# A nanobody against a helical face of an MmcQ-like protein

A surface that mixes hydrophobic and charged side chains poses an awkward problem: a binder must cover the greasy parts without stripping water from charges that it cannot pair. The site on this MmcQ-like protein, from the Bacteroidota/Chlorobiota group, was such a surface, with leucine, isoleucine and methionine lying among glutamates and lysines.

Target sequence: MNIEELRDFCLSLPGVTEHFPFDETTLVFKVNGKMFALTDLEGPLSVNLKCDPELALELREHYPAVRPGYHMNKQHWNTVDIDGSVSDGLLREWIMISYKLISEKKRKK

Starting nanobody: QLQLVESGGGLVQAGGSMRLSCAASRNEFLIQMGWHRQAPGKQRELVAKIYAGLETYADSVKGRFTISRDNTKNTVYLQMNSLKVEDTAVYYCAAGEFVYEFEYWGQGTQVTVSS

This is the structural model for those sequences.
Amino acid sequence: MNIEELRDFCLSLPGVTEHFPFDETTLVFKVNGKMFALTDLEGPLSVNLKCDPELALELREHYPAVRPGYHMNKQHWNTVDIDGSVSDGLLREWIMISYKLISEKKRKK
Amino acid sequence: QLQLVESGGGLVQAGGSMRLSCAASRNEFLIQMGWHRQAPGKQRELVAKIYAGLETYADSVKGRFTISRDNTKNTVYLQMNSLKVEDTAVYYCAAGEFVYEFEYWGQGTQVTVSS
């Protein structure tokens, strides 16, 4: 997956908009005014994604490409290196999980 | 609307192997898929699930069964090795769009393990 494919997939999700809130090289995808994905357009491609804390730890354990969120809450965010070690299908699944966590209200009380 | 279609069930001798497949009938954003089973007179139990590339197994099948998913086709597989008579059940494919539940269920496929 390259940067154009990443951008196209994020924008294909309902209600998603792209932004440069910090500088000209930090691309952020938002839904309902909230960030669910962040990528730096400079250097090796990576994406920061929201994750439940338990799942975040498990993904870091199982996937070398998954690291604690850079410049973000490490309990709820991972940085995923897009280096070919994780399939495009799995990357899309992780992006979808982040999108759903940000866009969907919890149904349980 | 969304239908899950199981295939690959049938009769197999104890110690044998079988592979189940399940395909979603529509292009849905499914974040988890899995297999449950129900033997006669028993409650339906989780066999295996895959969520975010992570696999979960019932203790009774660990080391014998392997779940896998083709993320591009919304298809999940269950490879069953070293089958025992106790594995005889109707096997149901299940899938969910939410983190905490399975919303969609297949009609089931019979797996019968003979001694």

All structures and changes in binding were computed, and none was checked by experiment. Each candidate was made from the best design so far, and numbering is sequential along each chain rather than by an antibody scheme.

## CDR1 and CDR2 on the helices

The first candidate, F29N, replaced a CDR1 phenylalanine that rested against target F9 and M96. Computed binding was essentially unchanged, and the starting design was kept. The asparagine only grazed target M96 and K100, and the salt bridge from framework R69 to target E93 disappeared, losses that left the even result unexplained.

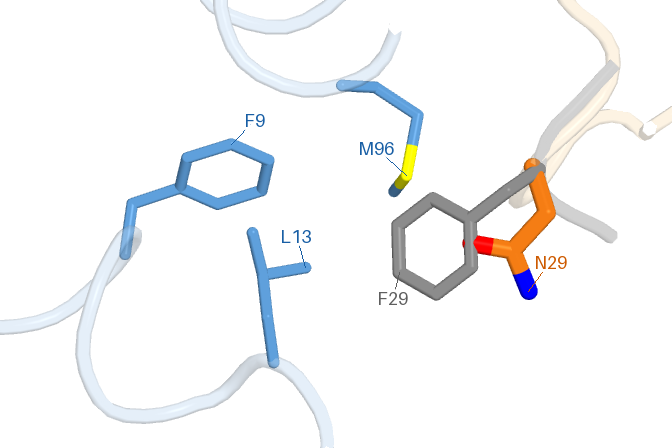
F29N beside target F9, L13 and M96, with the old side chain gray, the new one orange and target residues blue. Dashes in these pictures mark polar contacts in a single prediction; a bond that most other predictions lack is treated as absent in the text.

In CDR2, A52I enlarged an alanine that touched target L55 and made backbone hydrogen bonds with E93 and W94. The modelled interaction got weaker. No reliable pose emerged, so crowding by the branched side chain was only a plausible explanation.

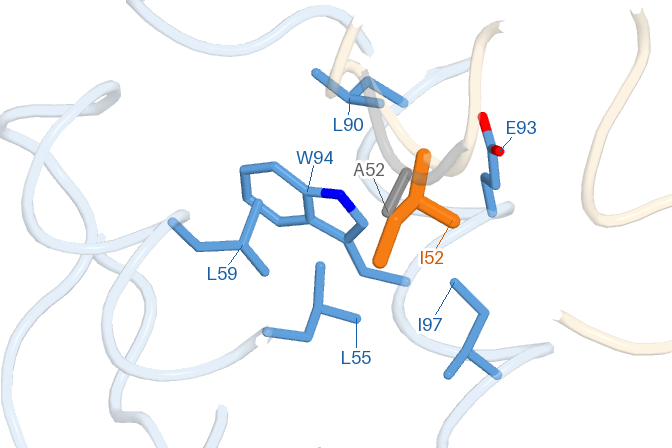
A52I laid onto the earlier design's pose, among target L55, L90, E93 and W94.

I31Y put an aromatic ring in CDR1, where isoleucine had met target I97 and K100. Computed binding went up, and the substitution was carried forward. The tyrosine lay against target L55 and I97, while binder F29 gained contacts with E93, I97 and K100. Binder Y51 lost target I97, binder L54 lost L55, and binder E97 gave up its backbone hydrogen bond with K100. Better seating of CDR1 may have outweighed those losses.

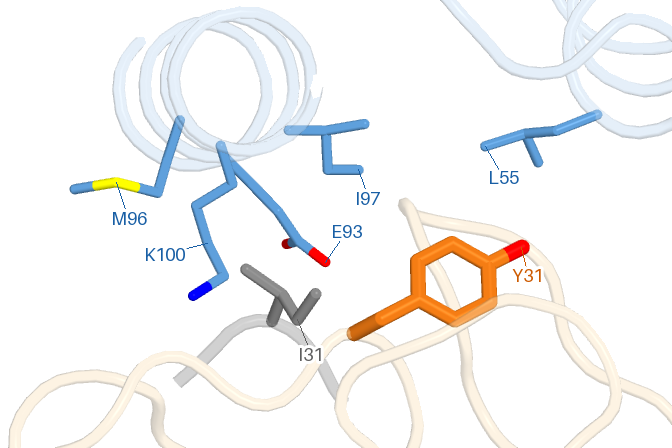
I31Y with target L55, E93, I97 and K100.

## The CDR3 rim

F98R exchanged a phenylalanine that by now only brushed target K106 for a charged residue. The modelled interaction strengthened, making I31Y/F98R the best design so far. The arginine found no lasting partner, although binder Y31 gained target K100 and binder Y51 lost a hydrogen bond to E58. Arginine may have suited an exposed position better, but the contacts did not settle the cause.

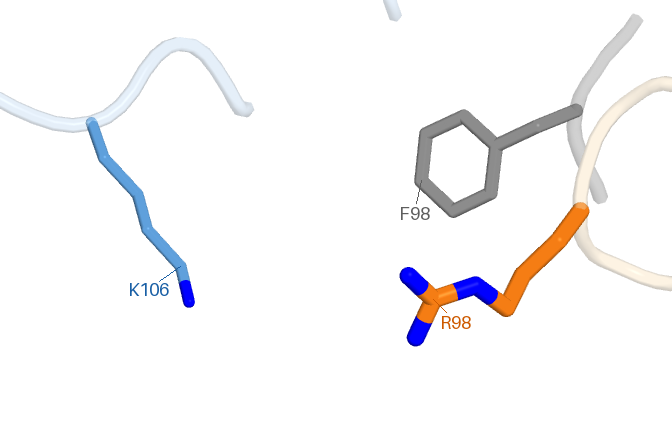
F98R near target K106.

## CDR1 packing and the CDR2 turn

F29M offered a flexible chain in place of the ring that now covered target E93, M96, I97 and K100. Computed binding fell sharply. Methionine kept only E93 and M96, and binder Y31 came away from I97, suggesting that the ring had also helped to seat its neighbour.

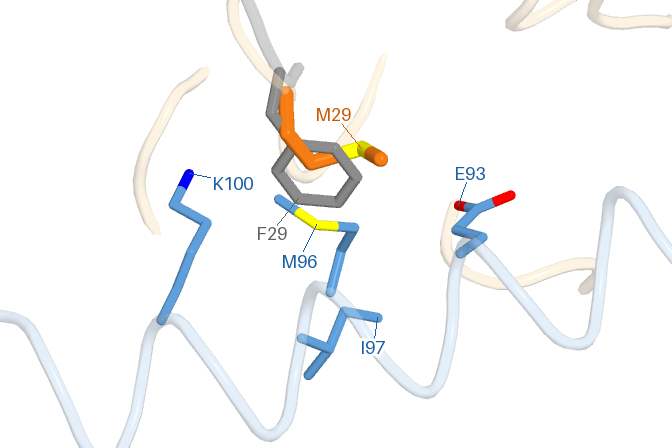
F29M against target E93, M96, I97 and K100.

A52L placed leucine at the alanine that sat by target L55 and formed backbone hydrogen bonds with E93 and W94. The modelled interaction became much weaker, and the complex could not be placed with confidence. Together with A52I, this pointed to a shortage of room, wherever the side chain branched.

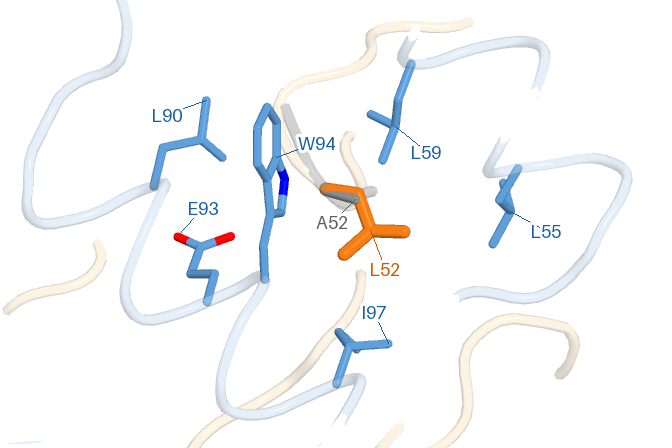
A52L among target L55, L59, E93 and W94.

With Y31S, a small hydroxyl-bearing residue replaced the tyrosine lying on target I97 and K100. Computed binding went down. Serine made only glancing contact with target E93, and binder E97 ended up near the like charge of target E104. Lost packing and added repulsion could both have contributed.

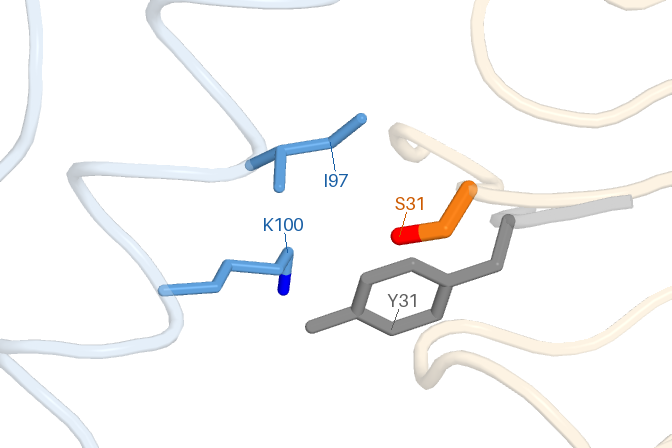
Y31S beside target I97 and K100.

G53A added a methyl group to the CDR2 glycine whose backbone hydrogen-bonded to target Y63. A large drop in computed binding followed, with no trustworthy pose to inspect. The turn may have needed either glycine's tiny size or backbone angles that alanine adopts poorly.

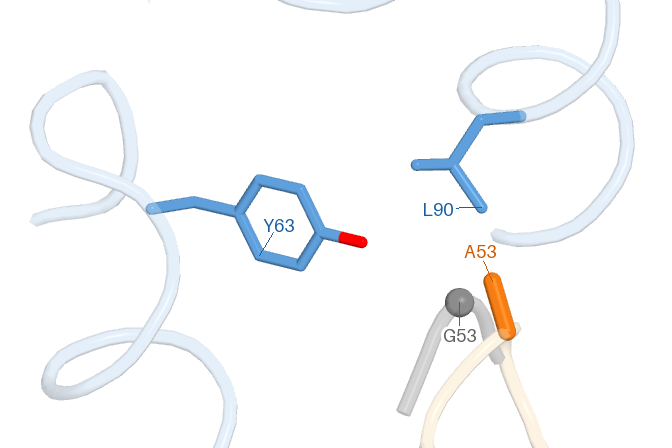
G53A near target Y63 and L90.

Next door, L54I moved the branch point of a leucine nestled against target E58, L59 and H62. The modelled interaction stayed about the same, and leucine was retained. Isoleucine reached the same residues, presumably offering an equivalent hydrophobic surface.

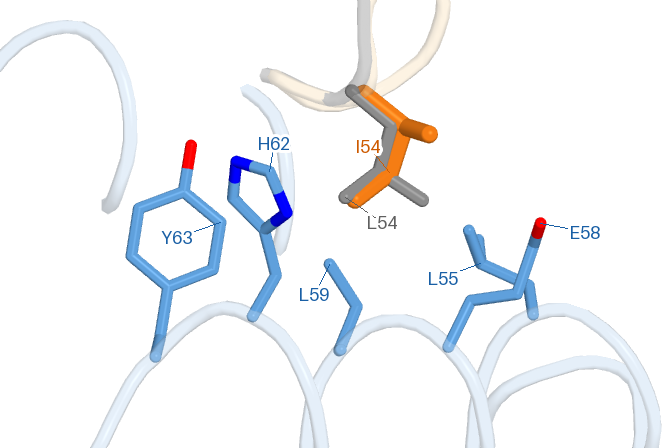
L54I with target E58, L59 and H62.

## The CDR3 and CDR2 flanks

V99A trimmed a CDR3 valine that was in marginal contact with target D52. Computed binding rose, and I31Y/F98R/V99A became the best design so far. Alanine made no persistent contact, so the interface offered no direct explanation; a smaller residue might have let the loop settle more easily.

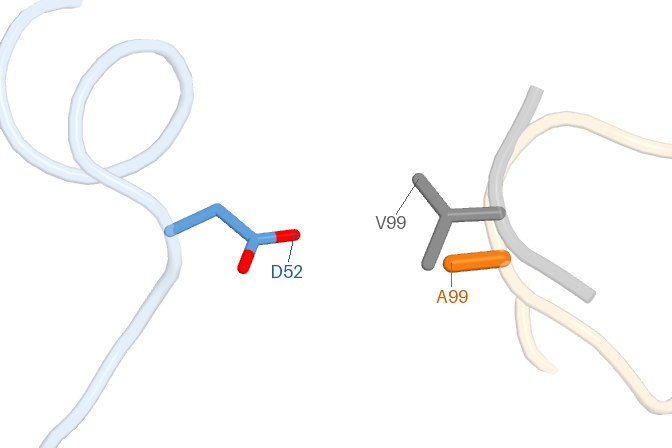
V99A near target D52.

L54I was then tried on this background, where the leucine still met target E58, L59 and H62. There was no appreciable change in computed binding, so leucine stayed. Isoleucine again preserved those contacts, consistent with a patch that accepted either isomer.

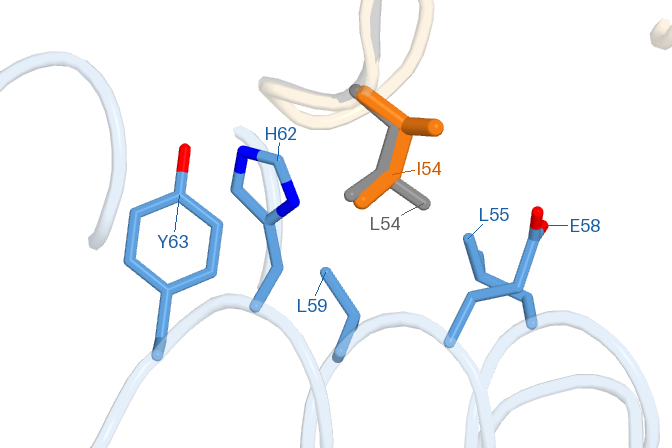
L54I in the V99A background, beside target E58, L59 and H62.

Y100N substituted a small amide for a CDR3 tyrosine that lightly touched target D52 and L55. The modelled interaction weakened greatly. Asparagine had no stable contact with the target, but the loss of such faint contacts hardly explained the result. The ring may have supported the shape of the binding loops.

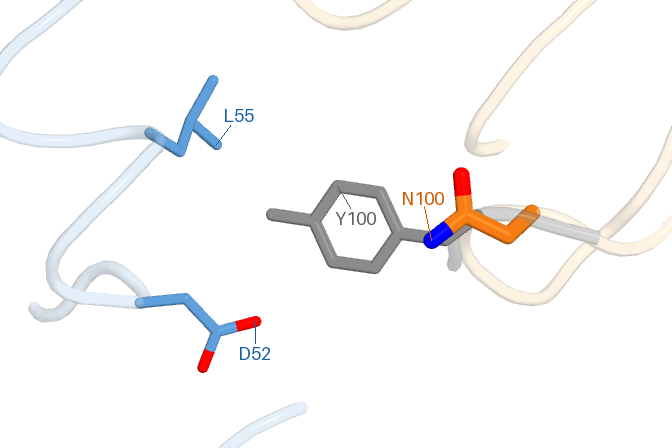
Y100N near target D52 and L55.

Further along CDR3, F102W enlarged a phenylalanine with no regular target partner. Computed binding dropped steeply. Tryptophan had no partner either, so any cause was probably indirect, perhaps disturbed packing within the nanobody.

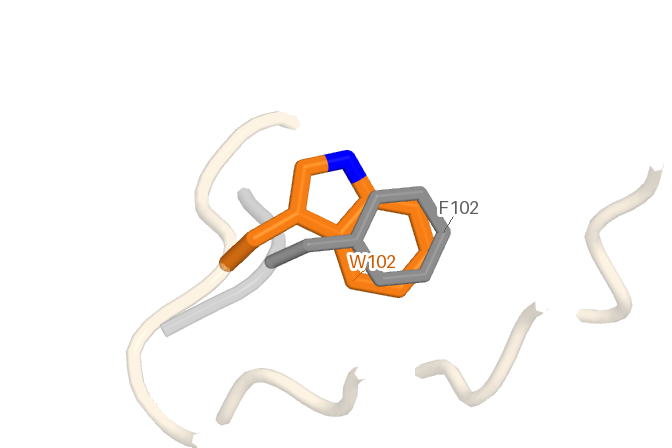
F102W, with no target residue close enough to draw.

E101T removed a negative charge from a CDR3 position that also lacked a steady target contact. The modelled interaction held roughly level, and the substitution was not adopted. Threonine likewise stayed free of the target, and although binder Y31 lost its contact with I97, this had no evident cost.

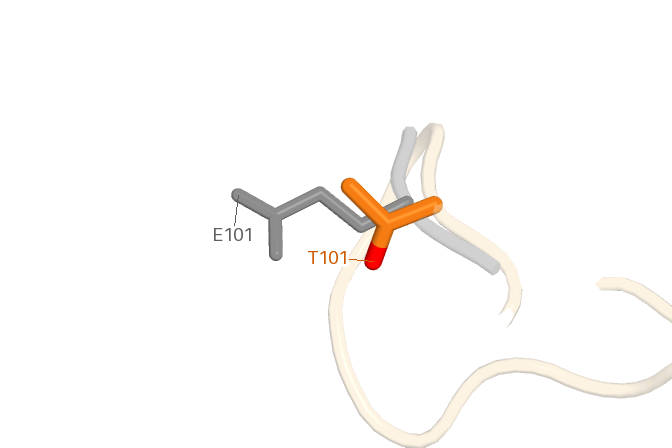
E101T, with no target residue within drawing range.

## Side chains facing the helices

F29H put a smaller, polar ring at the phenylalanine spanning target E93, M96, I97 and K100. Computed binding went down markedly. A backbone hydrogen bond with K100 took the place of that packing, and was apparently poor compensation for the hydrophobic surface lost.

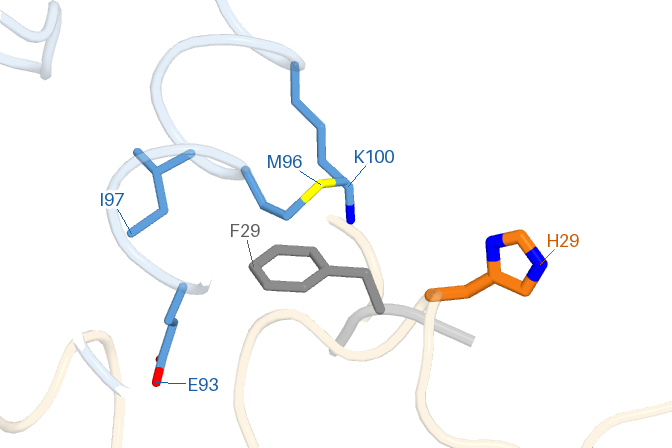
F29H beside target E93, M96, I97 and K100.

F29L presented an aliphatic side chain to the same patch that the phenylalanine covered. The result was a far weaker modelled interaction. Leucine merely skimmed target K100, and binder Y31 lost its own contact with that lysine. As with methionine, hydrophobicity alone seemed insufficient.

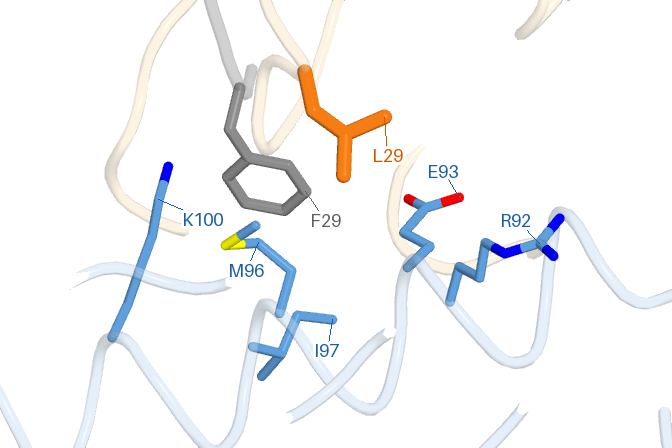
F29L with target E93, M96, I97 and K100.

In CDR2, L54F introduced a ring where leucine touched target E58, L59 and H62. Computed binding declined sharply. Yet phenylalanine kept those neighbours and added target L55 and Y63, so the wider footprint did not explain the outcome. Its bulk may have strained the fit of the adjoining turn.

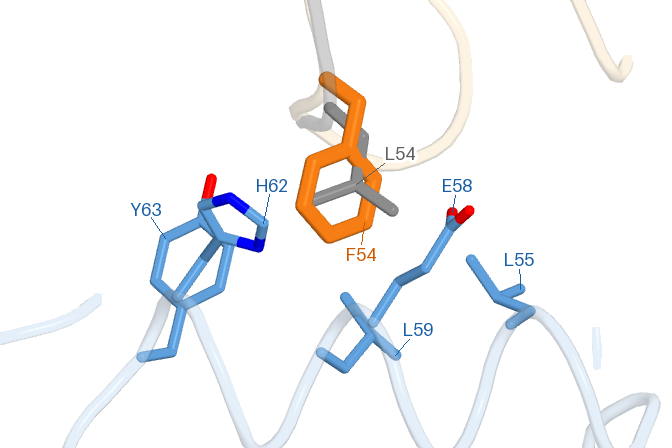
L54F among target L55, E58, L59, H62 and Y63.

Y51R brought a positive charge to the CDR2 position where tyrosine leaned on target L55. This weakened the modelled interaction. Arginine traded that packing for a salt bridge with target E58, and the ion pair, competing with water, was probably worth less than the hydrophobic contact.

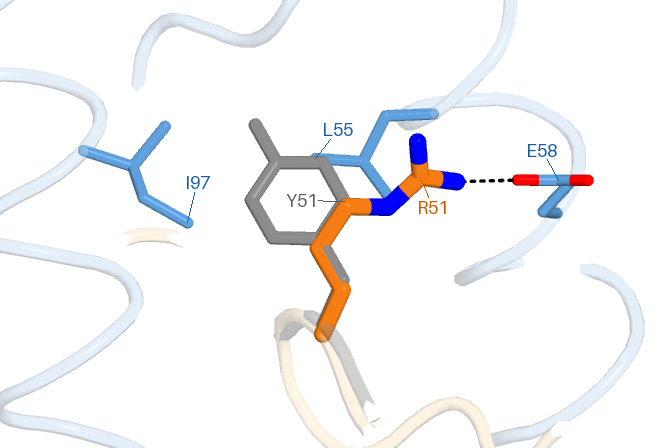
Y51R near target L55, E58 and I97.

F29Q set a polar amide in place of the ring on target E93, M96, I97 and K100. Computed binding decreased. Glutamine scarcely reached target G89 and E93, and binder Y31 lost I97 and K100. Binder L30 picked up target M96 and binder R98 paired with target D52, a rearrangement that seemingly could not replace the aromatic packing. The earlier tolerance of F29N suggested that the ring's value depended on the background, possibly on Y31.

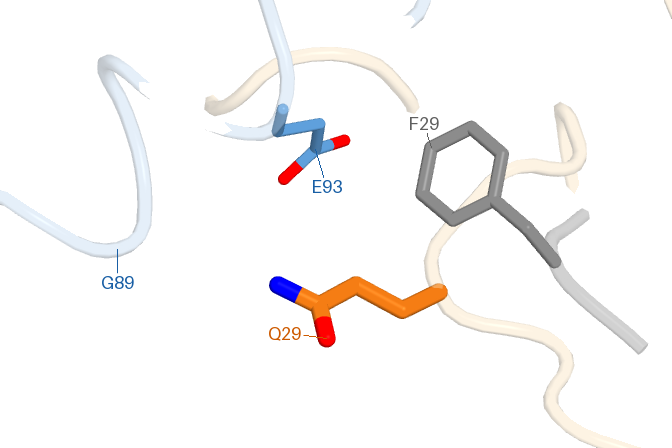
F29Q near target G89 and E93, with the old binder laid onto the new pose.

## The whole interface

The best design overall was I31Y/F98R/V99A. Its computed binding was far stronger than that of the starting nanobody, and its interface was predicted with moderate confidence.

Final sequence: QLQLVESGGGLVQAGGSMRLSCAASRNEFLYQMGWHRQAPGKQRELVAKIYAGLETYADSVKGRFTISRDNTKNTVYLQMNSLKVEDTAVYYCAAGERAYEFEYWGQGTQVTVSS

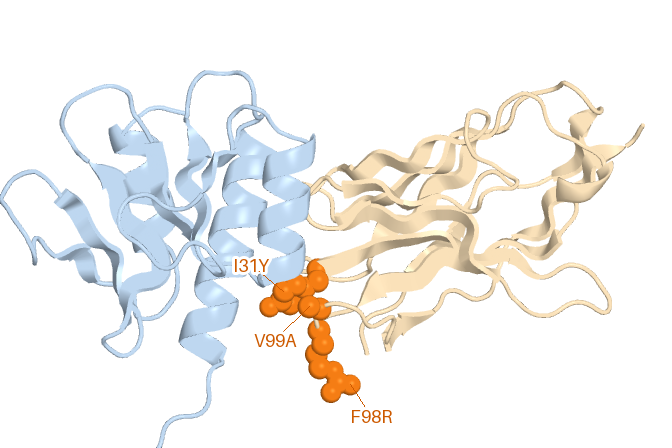
The final complex, with the target pale blue, the binder pale orange and the I31Y/F98R/V99A side chains as orange spheres.

The predictions favored an aromatic pair in CDR1, with F29 spread over target E93, M96, I97 and K100, and Y31 on I97 and K100. In CDR2 they favored tyrosine at 51 against target L55, and leucine or isoleucine at 54 against target E58, L59 and H62. Between these, the small A52 and G53 made backbone hydrogen bonds with target E93, W94 and Y63, while framework R69 supplied a salt bridge to E93. In CDR3, arginine at 98 and alanine at 99 were preferred, and Y100 and F102 were worth keeping despite little or no target contact.

The predictions argued against extra bulk at binder positions 52 to 54, against trading the packing of Y51 for a salt bridge, and against giving up either CDR1 ring once the pair was in place.